Client: How does a small helical binder cover exposed leucine and phenylalanine side chains when charged groups and bare backbone lie among them? That is the problem posed by this site on the hydrogenase 3 maturation endopeptidase HyCI, from Euryarchaeota.

The target sequence is MVDMVLGIGNTLNGDDGVGCYVARHLEKTGWISLDCGTVPENFTGIVRRERPDLLVLVDAADMHLPPGEYRIIPGNLIEEVGTGTHALPLSHLIDFLAPVAGEILFIGIQPGSLGTGDPLSGKVKRSGDEVIRIIGERRLDSIRVLETGKDMD

The starting minibinder, 67 residues long, is SKNYTEEDFAIARQRIKELIEEAEAKGAGKGNDAFDFIKFLYKNHIQSLSMKTLLFIISFLQKLLAQ

Folding the sequences together gives this model.
Amino acid sequence: MVDMVLGIGNTLNGDDGVGCYVARHLEKTGWISLDCGTVPENFTGIVRRERPDLLVLVDAADMHLPPGEYRIIPGNLIEEVGTGTHALPLSHLIDFLAPVAGEILFIGIQPGSLGTGDPLSGKVKRSGDEVIRIIGERRLDSIRVLETGKDMD
Amino acid sequence: SKNYTEEDFAIARQRIKELIEEAEAKGAGKGNDAFDFIKFLYKNHIQSLSMKTLLFIISFLQKLLAQ
Repeated sequence: MVDMVLGIGNTLNGDDGVGCYVARHLEKTGWISLDCGTVPENFTGIVRRERPDLLVLVDAADMHLPPGEYRIIPGNLIEEVGTGTHALPLSHLIDFLAPVAGEILFIGIQPGSLGTGDPLSGKVKRSGDEVIRIIGERRLDSIRVLETGKDMD
Repeated sequence: SKNYTEEDFAIARQRIKELIEEAEAKGAGKGNDAFDFIKFLYKNHIQSLSMKTLLFIISFLQKLLAQ
């Protein structure tokens, strides 16, 4: 049984590349991790063929939290966060993939630095490294869920 | 900065419908994952898509047909 991570983002814009960073650096038996860049829609066929029990999406998300904070983003809040430079809505991509994956989780990582040419900031890189460990150790239930009123107010 | 009217949205949606039909008739999108997702968007979410998304879809479909 193989589970999957899709890393989403734009590595040319600082912390917007953190999802790609996570996908590139997750090397763990039982995981297929794919750096999708800004076009996760090009990877739906691979997800359909693999039929993972768990599909994890990782992207920078403006959750109005301090840089480096990360949360599971529930489906009803996905359209409330700002998710970088990709044009097709992630909420609809998740709906499209729901029939072929057992569980889909979206992890947002709050960016700090988004300038063209900026490297991944130290704080966000450390958060990316934490997320990599959590995914590889299958401790996703340890990640706080984004909440209206506690996080976004 | 761009203010789109309801007529602008209707035109974009209709154009997407036409481009999808042409792509299917010509077999242009066969095996293309993004095209499969775009057909899903048209079928299930077309009325709620932003103009940014609609224009991206039009551009994608035009490039697909130009290959």

Consultant: It has to bury the greasy groups without stranding the polar ones. The binder's second and third helices lie against target L88, H92, L93 and F96, with E41 and D95 nearby. All structures and binding effects here are computed, and however believable, none is measured.

Client: Each mutant is compared with the parent, the best design so far, and replacements always refer to the binder. What does F37Y do, in the second helix?

Consultant: The modelled interface improves, and this mutant becomes the parent. The ring still lies against target E41, L88, H92, L93 and F96, while tyrosine adds hydrogen bonds to the backbone of P89 and L93. Those may help in this setting.

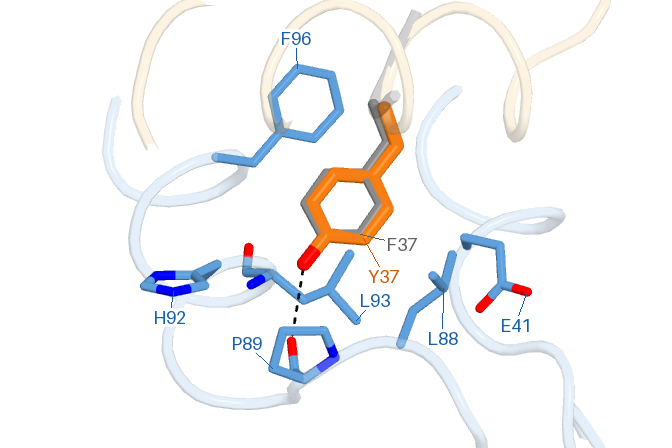
Binder F37Y near target L88, H92, L93 and F96, with the old side chain gray, the new one orange and target residues blue. Dashes in these pictures mark polar contacts in a single prediction; the text follows the consensus of the predictions, so the two can differ.

Client: And A34N/T53Y, one replacement in each of those helices?

Consultant: The calculation strongly disfavors it and cannot place the binder reliably. In the parent, A34 rests against target E41, and T53 hydrogen-bonds to the backbone of target A87. Both replacements add bulk, so either might crowd the site.

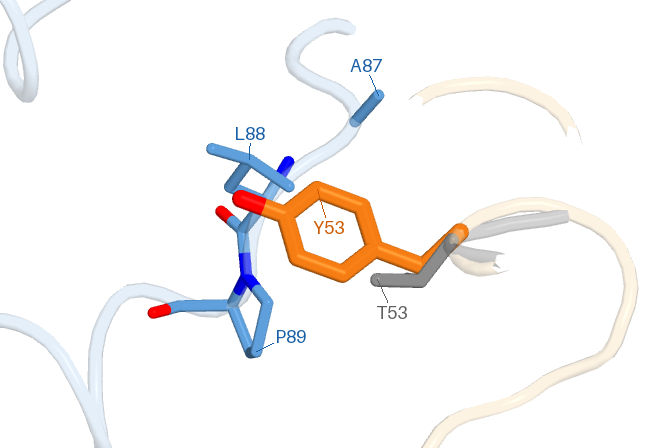
T53Y, overlaid on the parent's pose, beside target A87, L88 and P89.

Client: What about L41V/F56M?

Consultant: The modelled interface deteriorates sharply, leaving no dependable pose. Binder L41 normally touches target H92, and F56 covers target A87 and L88. Valine is shorter and methionine lacks a flat ring, but their effects cannot be separated.

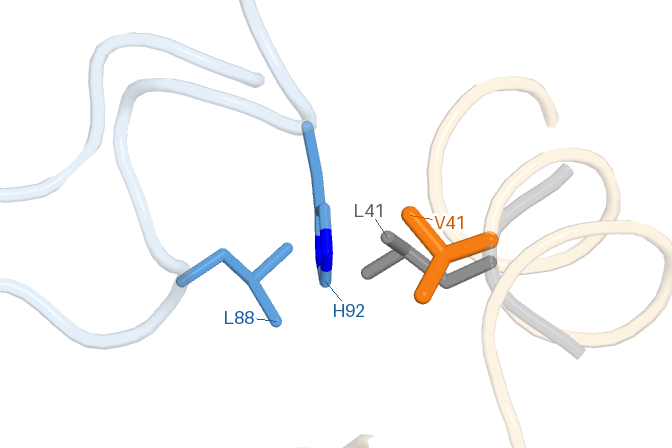
L41V with target L88 and H92.

Client: Suppose T53E is made alone?

Consultant: It is heavily disfavored, and the binder's placement becomes uncertain. Threonine's hydroxyl can donate a hydrogen bond to target A87's backbone. Glutamate cannot donate one, and probably brings an unwelcome charge near the nonpolar L88.

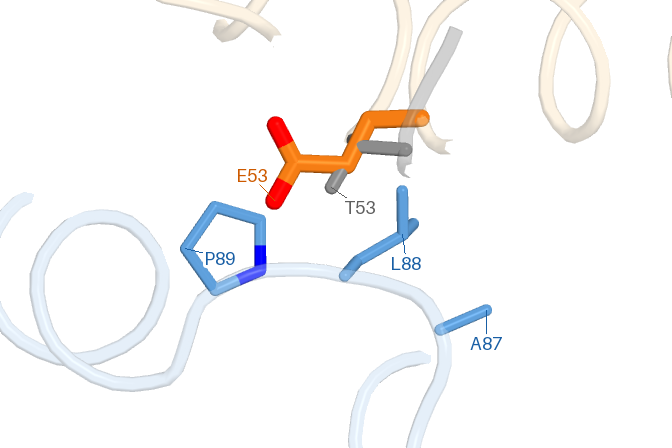
T53E with target A87, L88 and P89.

Client: How does Y37Q fare?

Consultant: There is a large deterioration in the modelled interface, with no trustworthy pose. Glutamine can form hydrogen bonds, but it presumably cannot replace the broad aromatic face lying against target L88, H92, L93 and F96.

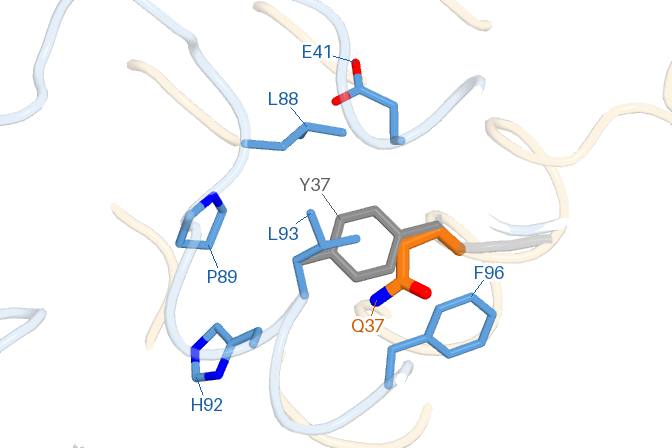
Y37Q, overlaid on the parent's pose, among target L88, H92, L93 and F96.

Client: What happens with L49F, in the loop between those helices?

Consultant: The calculation comes down firmly against it and settles on no clear arrangement. The leucine only grazes target P89 and H92, so its contacts explain little. A rigid ring might disturb the loop.

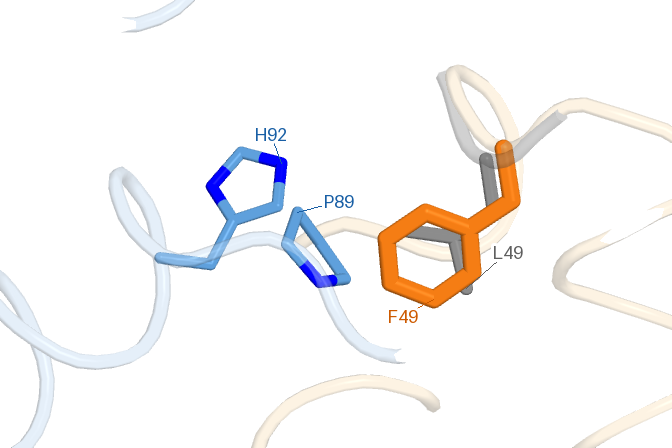
L49F, overlaid on the parent's pose, near target P89 and H92.

Client: And the pair A34T/F56S?

Consultant: This mutant is strongly disfavored, with no reliable docking. Threonine puts a branched side chain beside target E41, while serine removes the ring covering target A87 and L88. Either could be responsible.

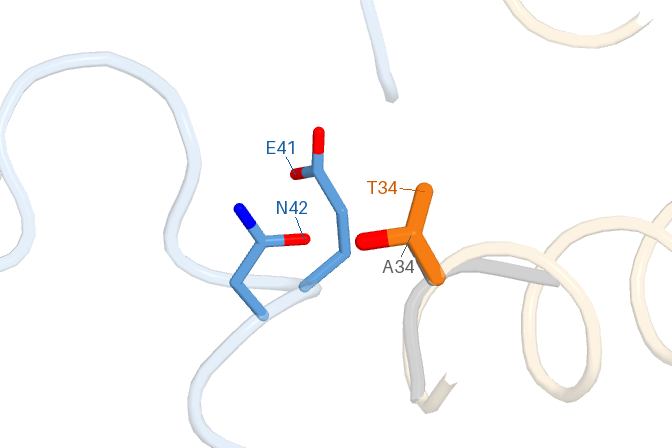
A34T, overlaid on the parent's pose, near target E41 and N42.

Client: What does H45Y do, toward the end of the second helix?

Consultant: The calculation favors it, so the parent now carries F37Y/H45Y. Histidine both touches and hydrogen-bonds to target H92. Tyrosine keeps the packing but makes its hydrogen bond to target D95. Its longer reach probably lets it pair a hydroxyl donor with that carboxylate while still covering H92.

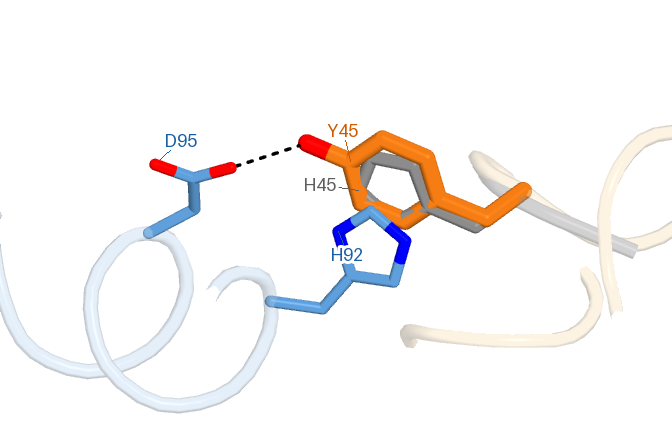
H45Y with target H92 and D95.

Client: What about Y45M/F56L?

Consultant: The modelled interface deteriorates greatly, and the pose is unresolved. Methionine cannot supply tyrosine's bond to target D95, and leucine offers target A87 and L88 a smaller surface. Staying hydrophobic at both positions seems insufficient.

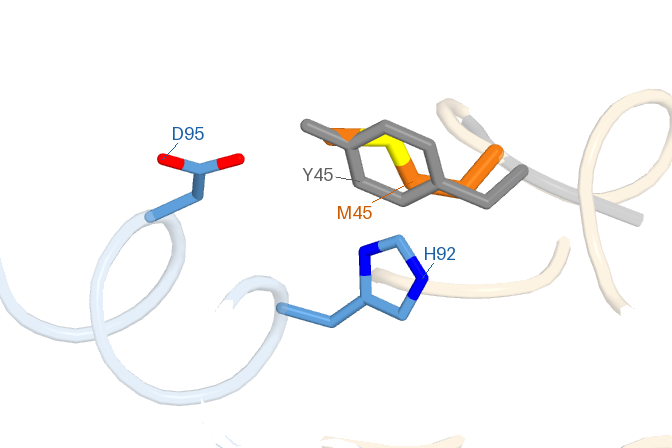
Y45M with target H92 and D95.

Client: And D33R/Y45A?

Consultant: It is disfavored by a wide margin. The binder adopts another pose, where neither position keeps a lasting target contact. D33 loses target N42 and its hydrogen bond to G45's backbone, and position 45 loses H92 and D95. Charge reversal and ring removal are confounded here.

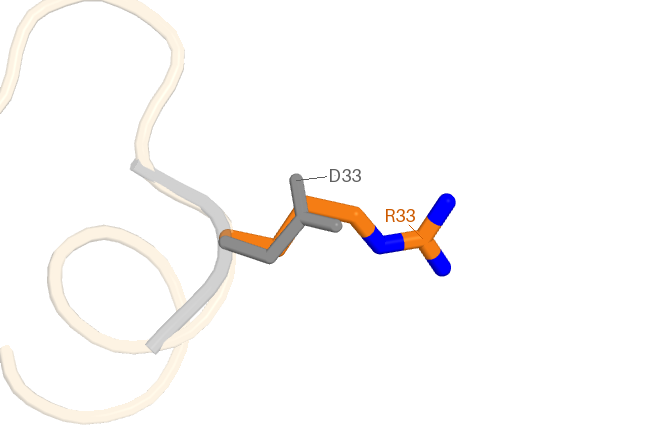
D33R, with the parent overlaid on the mutant's pose and no target residue close enough to draw.

Client: How about A34Q by itself?

Consultant: The modelled interface suffers a steep deterioration, with no convincing placement. Alanine's methyl group sits against target E41. Asparagine and threonine also appear in disfavored pairs, and this single replacement supports the inference that there is little spare room.

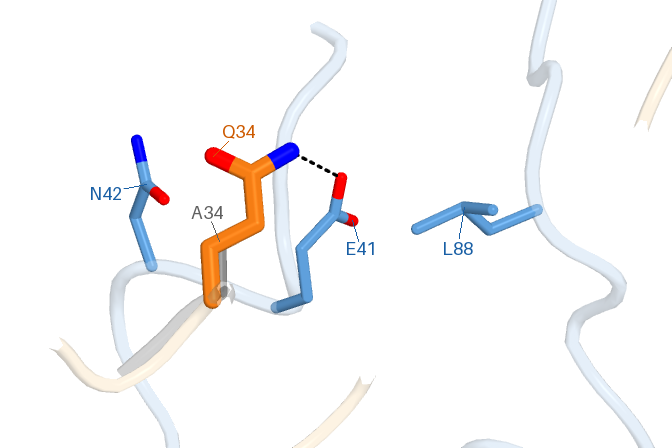
A34Q with target E41, N42 and L88.

Client: What does K52Q do, in the third helix?

Consultant: The calculation strongly disfavors it. Neither lysine nor glutamine holds a persistent contact with the target, so the contacts do not explain this result.

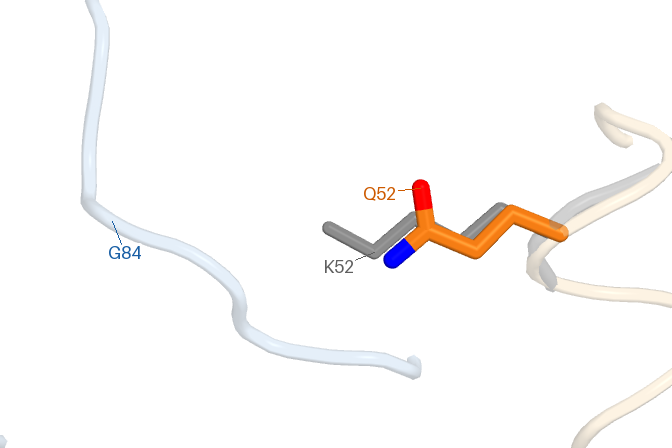
K52Q near target G84.

Client: And F56Q, further along that helix?

Consultant: The modelled interface deteriorates severely, and no pose is dependable. A polar amide is probably a poor cover for target A87 and L88. The ring's apparent importance also fits the pairs containing methionine, serine or leucine here, though those isolate nothing.

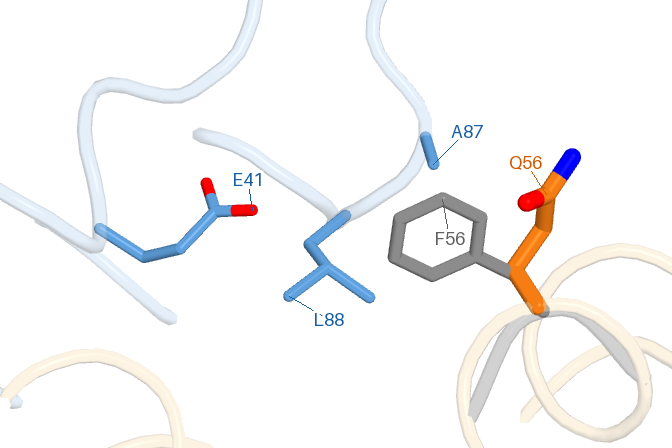
F56Q with target E41, A87 and L88.

Client: What happens with D33S?

Consultant: It is disfavored, plainly but not drastically. Serine still touches target N42 and hydrogen-bonds to the backbone of G45, so those contacts do not account for the drop. Losing a negative charge near target R48 may matter.

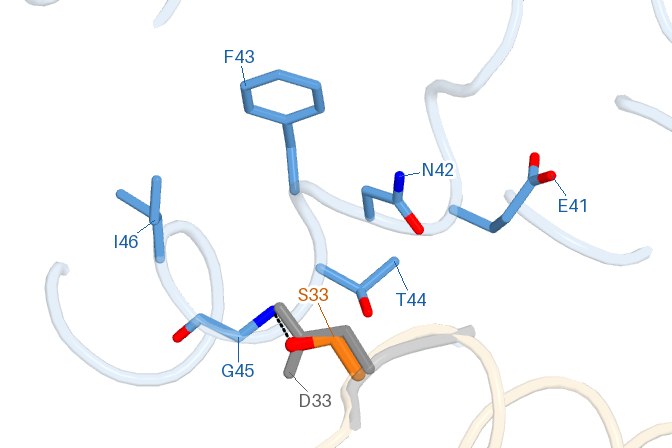
D33S with target N42, T44 and G45.

Client: How does Y45E fare?

Consultant: The calculation weighs heavily against it, leaving the binder's position in doubt. Glutamate removes the ring from target H92 and would bring a negative charge toward D95, which probably repels it.

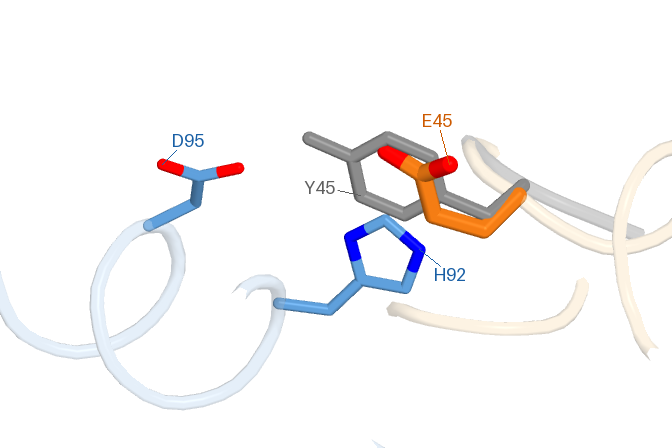
Y45E, overlaid on the parent's pose, near target H92 and D95.

Client: And Y45A without the accompanying replacement?

Consultant: Here the modelled interface deteriorates markedly. Alanine still touches target H92, but the bond to D95 is gone, along with most of the side chain. This loss alone could account for the poor showing of D33R/Y45A.

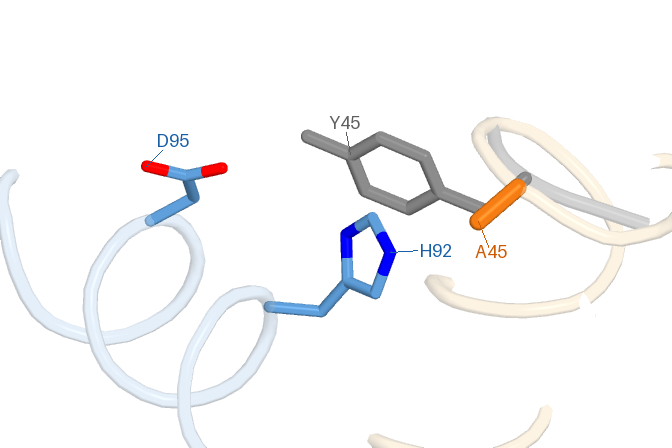
Y45A with target H92 and D95.

Client: What about Y45T?

Consultant: Threonine is strongly disfavored and yields no secure pose. It has a hydroxyl, but probably holds it too near the helix to reach target D95, and it offers H92 no ring.

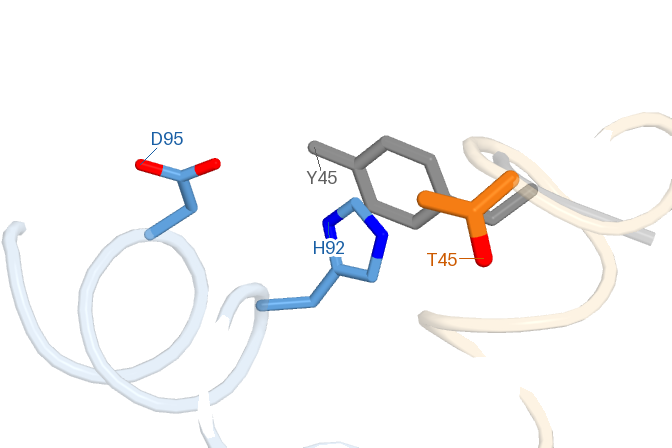
Y45T with target H92 and D95.

Client: What comes of I11E/Y37F, in the first and second helices?

Consultant: The modelled interface improves, making this the new parent. Position 11 has no sustained target contact before or after. F37 keeps the same five packing partners but gives up tyrosine's backbone hydrogen bonds. The contacts do not explain the gain, and neither replacement can be credited alone. Evidently the calculation does not require that hydroxyl in this setting.

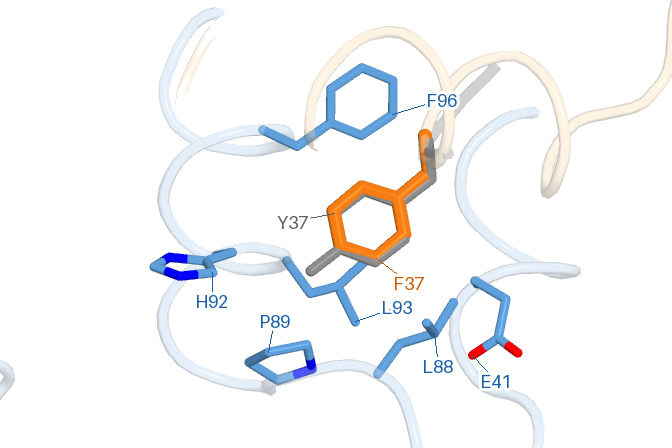
Y37F among target L88, P89, H92, L93 and F96.

Client: And D36Y?

Consultant: The modelled interface is essentially unchanged, so the parent stays. Aspartate brushes target R48 and F96, and tyrosine brushes only F96. The position seems too peripheral for a ring to add much.

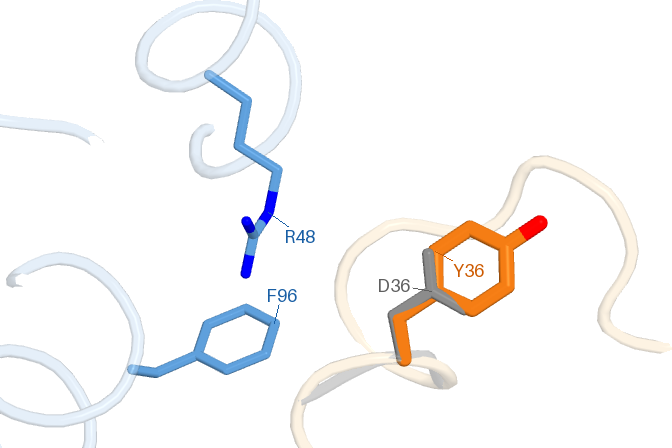
D36Y with target R48 and F96.

Client: Which design comes out best overall?

Consultant: The one carrying I11E/H45Y, with position 37 back to phenylalanine. The calculation favors it far above the start and is confident of its interface.

Its sequence is SKNYTEEDFAEARQRIKELIEEAEAKGAGKGNDAFDFIKFLYKNYIQSLSMKTLLFIISFLQKLLAQ

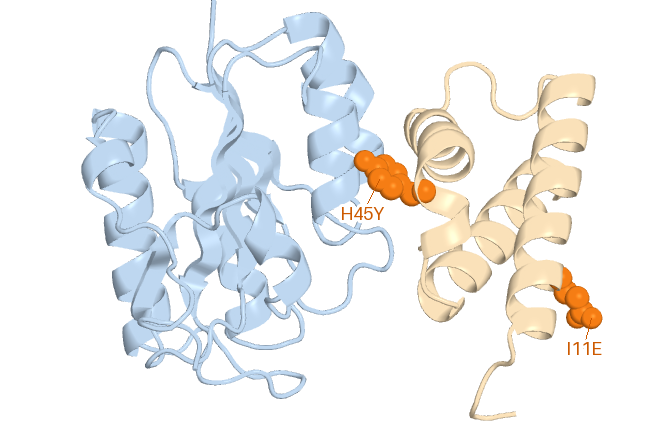
The final complex, with the target pale blue, the binder pale orange and side chains that differ from the start as orange spheres.

Client: So what does this target want from a binder?

Consultant: The predictions favor an aromatic ring at binder position 37, against target E41, L88, H92, L93 and F96, and phenylalanine at 56, over A87 and L88. Binder F40 meets D95 and F96, L41 meets H92, and I57 meets L88, though none of these three is varied alone.

Around that packing, they favor precisely placed polar groups. Binder Y45 covers H92 and hydrogen-bonds to D95, and T53 bonds to A87's backbone. Binder D33 bonds to G45's backbone and, in the final model, forms a salt bridge with target R48.

They argue against enlarging A34, trading the rings at 37, 45 or 56 for nonaromatic side chains, and placing an acid at 45 or 53. They also favor keeping L49 and K52, even though these make little or no contact with the target.